# Side-chain choices for a minibinder against a Lachnospiraceae HPr domain

The surface covered on this target, an HPr domain-containing protein from Lachnospiraceae, is a largely helical hydrophobic patch, bordered by an arginine on a strand and by acidic residues on a helix. The binder was a helical minibinder of 91 residues.

Target sequence: MKKLEYVIQKEEGLHMKEAVEFVDMTEEFRSEIEVEKKEVRMVSGKSLLGIISLIARKGDRLYVTVQGEDEEEAAEAIQKFFIEKL

Starting binder: SRRERRERDDRIEALVAQYEEVGERFLAAGGDEELLEEGIGILYRIMDELGQDPDGLDYLIEQFADDPIGFVELILDFLRVVRERIRRKRQ

A model of the two together, with the target as the first chain:
Amino acid sequence: MKKLEYVIQKEEGLHMKEAVEFVDMTEEFRSEIEVEKKEVRMVSGKSLLGIISLIARKGDRLYVTVQGEDEEEAAEAIQKFFIEKL
Amino acid sequence: SRRERRERDDRIEALVAQYEEVGERFLAAGGDEELLEEGIGILYRIMDELGQDPDGLDYLIEQFADDPIGFVELILDFLRVVRERIRRKRQ
């Protein structure tokens, strides 16, 4: 099991464009992915509407749990996405 | 199969168009509970066709309970993305 956390840096946050790109990426992996906005809401990292429903903005802390056969590759991809896009 | 996927995508596009019509009528009326409920019903059908858990939709409905106009506007943006993703895959 891999665990990540990240504080959103971009003003736009995790909105429509970034949410689509995130889910397009996570759907490539077999691992289960959960994304939590700290103490507010937890959703599947493979659910587009779920990710949009987080209403995650700059300064929000995200916790991600990744578990599966390809969890190391998935976690690496997710962290790279956060650094480059959020 | 490719044929089955295309038929599903066509159903999704038709449902998106239906929602857009209901949403436009809702906005023109300045809000209408029956139109809002009709639109929400269409959204659950869209979620079913997409194979996605409606939990996010349930949450957004609750969060926008005092702002149904804002809810409809957010959903129209979401559905525009859905349509774009379907058409991108056809290319």

Every structure and outcome here reflects how a prediction model saw the interface, and none was measured at the bench.

In the starting design, binder Met47, Leu60 and Phe78 gathered around target Leu49. Binder helix 3 ran past target Arg41, while helix 4 lay against target Met16 and Val20 and paired its arginines with target Asp24 and Glu27. Each variant was made from the current lead, meaning the best design so far, and compared with it.

## Helix 3 and the target's Arg41

G56D came out far ahead of the starting design in the prediction. Binder Gly56, in helix 3, had only grazed target Arg41, Leu49, Gly50 and Ser53. The aspartate formed a salt bridge with Arg41 and settled against Leu49 and Gly50, while binder Asp55 gave up its own bridge to that arginine. Position 56 was probably the better place for the acid, since it could pair the charge and fill space at once. This variant became the current lead.

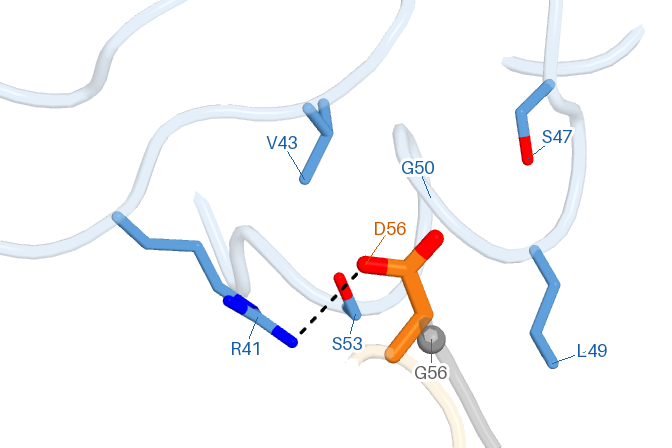
G56D, with the old residue in gray, the new one in orange, and target residues including Arg41, Leu49 and Gly50 in blue. Only one of the repeated predictions is pictured each time, with dashes for its possible hydrogen bonds; some don't hold up in repeat predictions, and the text doesn't count them.

With D56F, predicted affinity fell steeply. The ring touched target Val43, Leu49 and Gly50 but could not replace the salt bridge. Binder Leu60 also shifted from target Leu49 to Ile55, and binder Arg88 lost its bridge to target Asp24, suggesting that the bulk disturbed the wider fit. Asp56 stayed.

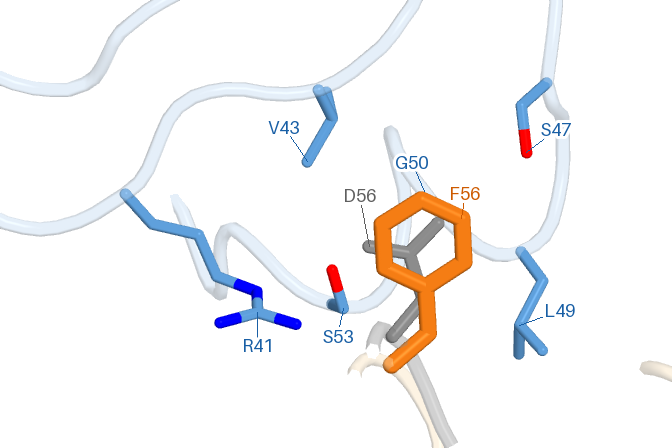
D56F beside target Arg41, Val43, Leu49 and Gly50.

## Helix 4 over the target's leucines

F78W left the binder about as likely to bind, by the model. From helix 4, both phenylalanine and tryptophan rested against target Leu48 and Leu49. The patch apparently had room for a larger aromatic ring but gained nothing from it, and the current lead kept Phe78.

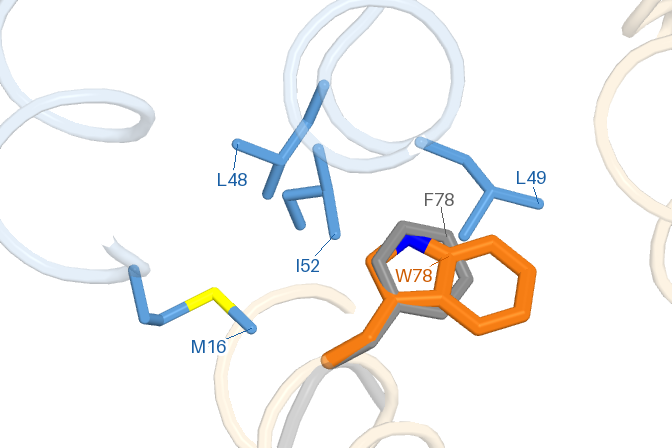
F78W with target Met16, Leu48, Leu49 and Ile52.

F78A was expected to reduce affinity greatly. Alanine reached neither target leucine and touched only target Met16, which binder Asp77 no longer contacted. Together with the tryptophan result, this suggests that position 78 needs a large hydrophobic side chain to cover the leucines. The swap was dropped.

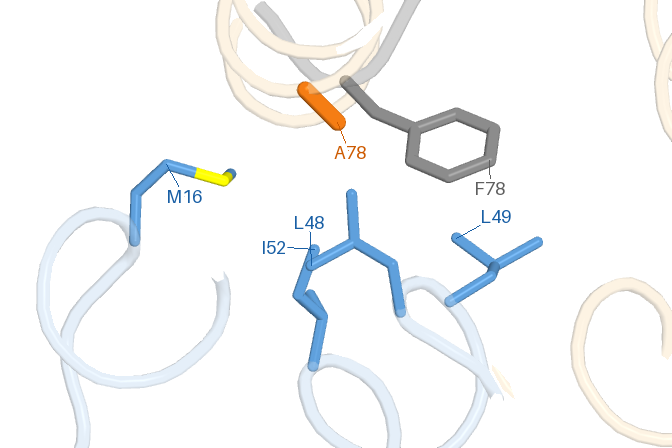
F78A with target Met16, Leu48, Leu49 and Ile52.

## Around the target's Arg41 and Leu49

D56T came out level with the current lead in the prediction. Threonine replaced the salt bridge to target Arg41 with a hydrogen bond and stayed against target Leu49, although binder Asp55 lost a backbone hydrogen bond to the arginine. A full negative charge therefore seemed dispensable as long as a short polar group still engaged Arg41. Asp56 was retained.

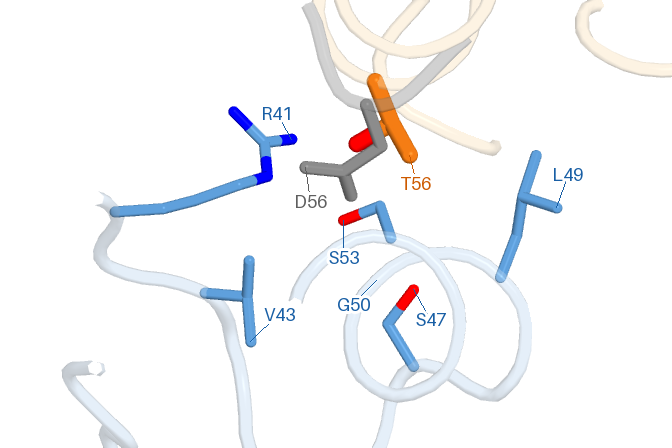
D56T near target Arg41, Leu49 and Gly50.

Predicted affinity hardly moved with Q52M. Binder Gln52, in the loop before helix 3, only brushed target Ser47, Leu48 and Leu49, and methionine merely skimmed Leu49. With so little contact, a more hydrophobic side chain presumably had little to bury. Gln52 stayed.

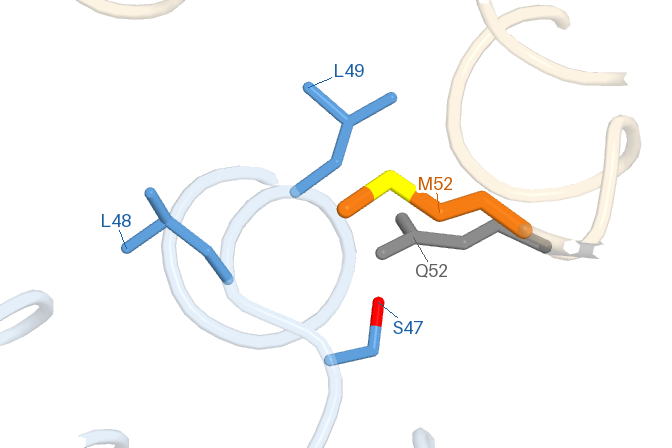
Q52M alongside target Ser47, Leu48 and Leu49.

D55E was neither superior nor inferior by the score. In the current lead, this helix 3 residue met target Arg41 through a backbone hydrogen bond, and glutamate did the same. Such a bond need not depend on side-chain length, which may explain the tie. The swap was not carried forward.

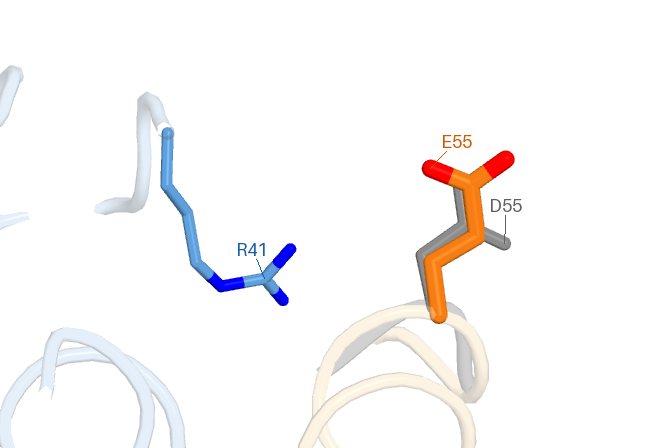
D55E next to target Arg41.

The model rated D56L less likely to bind. Leucine preserved the contacts with target Leu49 and Gly50 but lost the salt bridge to target Arg41, with no changes elsewhere. Because leucine is branched like aspartate yet nonpolar, this comparison points to the polar interaction as the missing ingredient. The current lead kept Asp56.

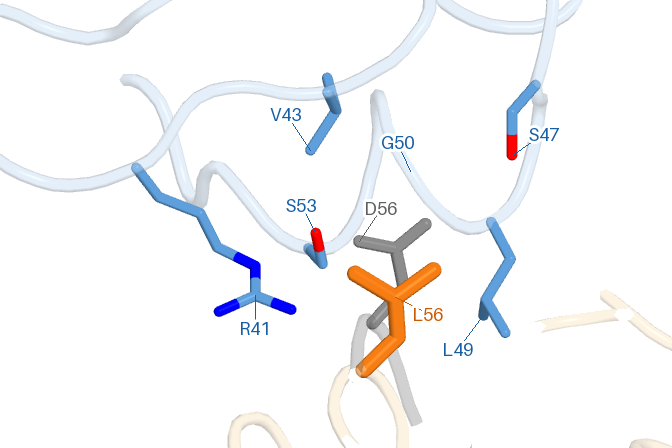
D56L among target Arg41, Leu49 and Gly50.

M47Y, in binder helix 2, fell behind in the prediction. Both side chains lay against target Leu49, and binder Asp55 even regained a salt bridge to target Arg41, so the contacts do not explain the loss. A rigid, bulky ring may simply have fitted less well there. Met47 remained in the current lead.

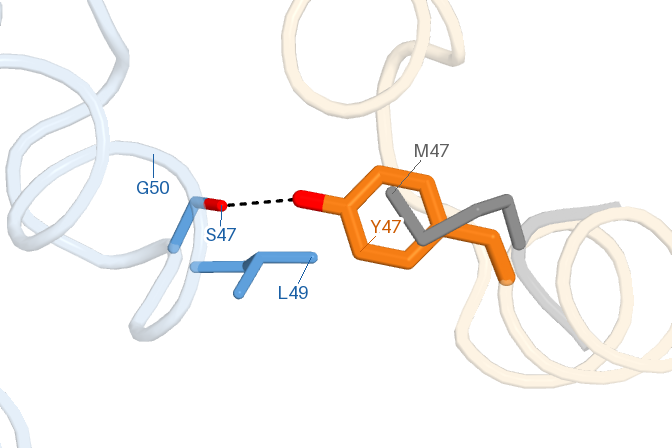
M47Y with target Ser47, Leu49 and Gly50.

## The charged borders of the patch

R85L lowered predicted affinity. Binder Arg85, on helix 4, had formed salt bridges with target Asp24 and Glu27, whereas leucine found no lasting contact with the target. This acidic border appears to call for a long, positively charged side chain, and leucine offers neither the reach nor the charge. Arg85 was kept.

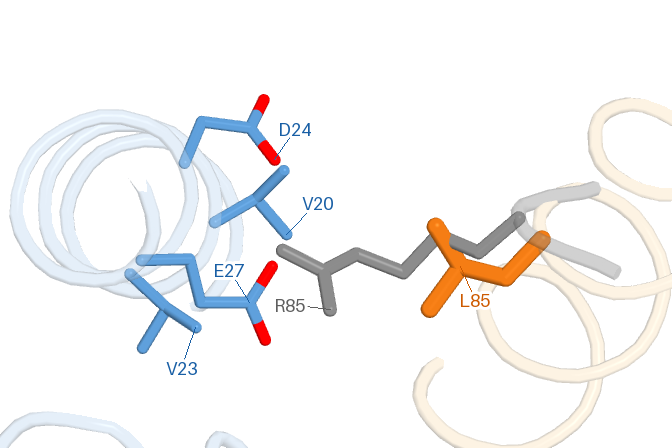
R85L facing target Val20, Val23, Asp24 and Glu27.

D56Q was inferior by the score. Glutamine hydrogen-bonded to target Ser47 and the backbone of Gly50 and still leaned on Leu49 and Gly50. However, the salt bridge to target Arg41 disappeared, as did binder Asp55's backbone hydrogen bond to it. Polarity alone was apparently not enough: aspartate and threonine, the residues that fared best here, were both short and both bonded to Arg41. Asp56 stayed.

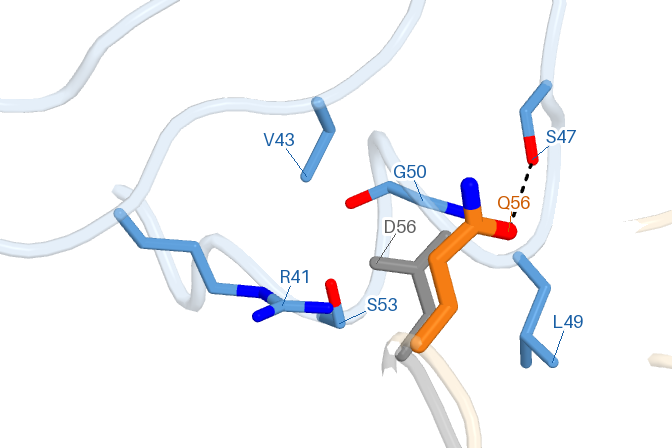
D56Q with target Arg41, Ser47, Leu49 and Gly50.

## Helix 4 near the target's Met16

V81A raised predicted affinity. Binder Val81 had touched target Met16, Val20 and Leu48, while alanine touched only Met16. Losing contacts does not by itself explain a gain. One possibility is that the branched valine was crowded against the target, and another is that alanine, which favors helices more, steadied helix 4. The current lead now carried G56D+V81A.

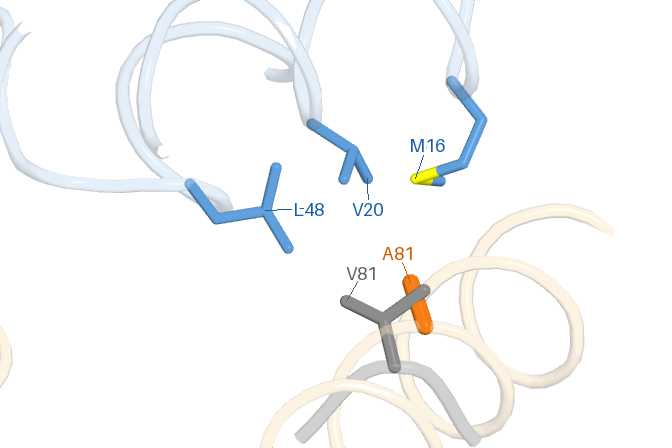
V81A opposite target Met16, Val20 and Leu48.

## Positions along helices 4, 2 and 1

E84D made no real difference to predicted affinity. Neither acid at this helix 4 position kept up a contact with the target, even though the neighboring binder Arg85 did. Adjacent residues in a helix point about 100 degrees apart, so they can have very different roles. Glu84 was retained.

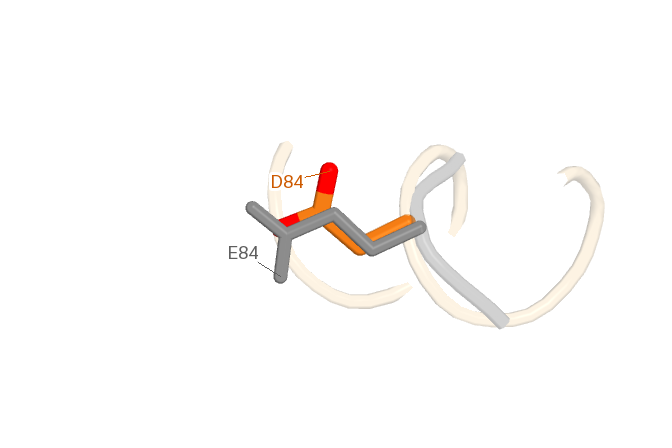
E84D on the binder, with no target residue near enough to be drawn.

I40K tied with the current lead in the prediction. The swap put a charge in place of a hydrophobic side chain on binder helix 2, but neither residue engaged the target in any sustained way, which is probably why it was tolerated. Ile40 stayed.

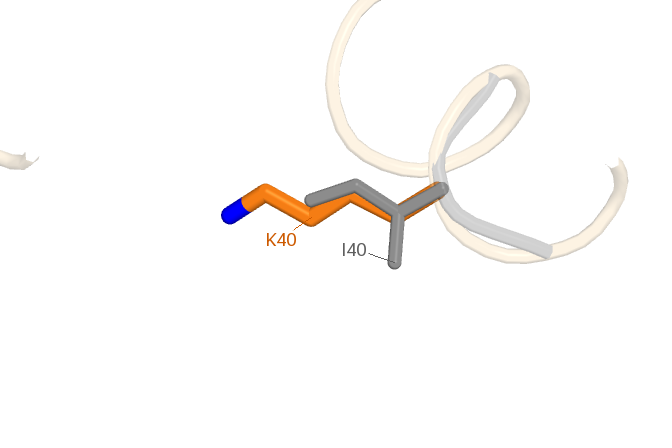
I40K on the binder, with no target residue within drawing range.

By the model, Q18R was about as likely to bind as the current lead. On binder helix 1, neither glutamine nor the longer arginine held a contact with the target, so the added charge seemingly had no partner there. The swap was left out.

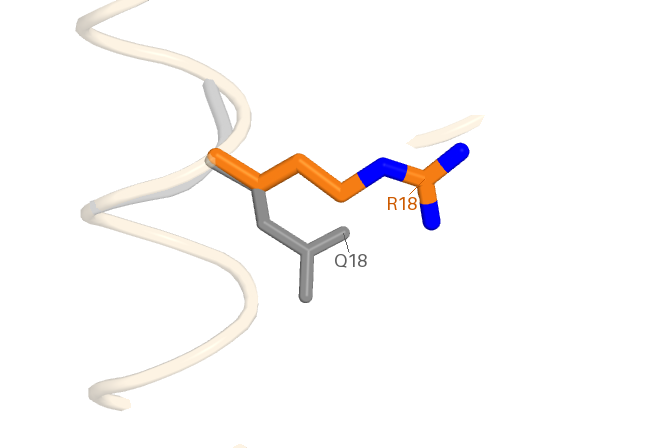
Q18R on the binder, too far from the target for its residues to appear.

M47V was expected to enhance affinity. Valine sat against target Leu49 as methionine had, and the differences appeared around it. Binder Gln52 now lay against Leu49 and hydrogen-bonded to its backbone, while binder Leu60 moved from Leu49 to target Ile52, which binder Leu74 no longer touched. A compact side chain may have let the binder's loop settle closer, a reading that also fits the poorer result with tyrosine. This swap was kept.

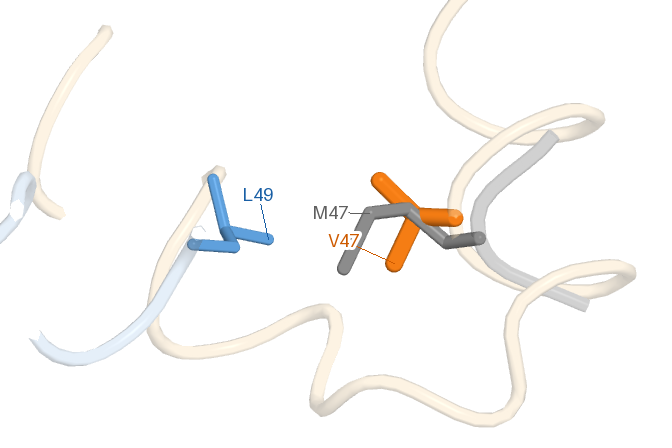
M47V beside target Leu49.

## The interface as a whole

The best design of the series was G56D+V81A+M47V, which came out far ahead of the start and had a confidently predicted interface.

Final binder: SRRERRERDDRIEALVAQYEEVGERFLAAGGDEELLEEGIGILYRIVDELGQDPDDLDYLIEQFADDPIGFVELILDFLRAVRERIRRKRQ

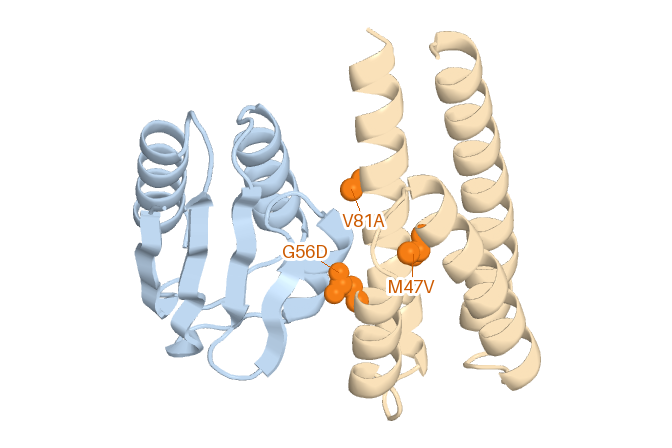
The final complex, with the target in pale blue, the binder in pale orange, and the side chains changed by G56D+V81A+M47V as orange spheres.

For this target, the predictions favored covering the hydrophobic patch while pairing the charges on its borders. Binder position 78 needed a large hydrophobic side chain over target Leu48 and Leu49, with phenylalanine and tryptophan serving about equally. Position 56 did best with a short polar residue bonded to target Arg41, either aspartate or threonine. Position 85 favored arginine over leucine opposite target Asp24 and Glu27. Beside these anchors, compact residues were preferred: valine at 47 against target Leu49, and alanine at 81 against target Met16.

In the final model, binder Tyr59 also lay along target Arg41, binder Leu60 covered target Ile52, Ser53 and Ile55, and binder Arg88 and Lys89 bridged to target Asp24 and Glu27, respectively. No swap tested their importance.

The predictions argued against glycine, leucine, glutamine or phenylalanine at binder position 56, tyrosine at 47, trimming 78 to alanine, and giving up the salt bridges at 85. Swaps at positions with little or no side-chain contact with the target brought no predicted gain.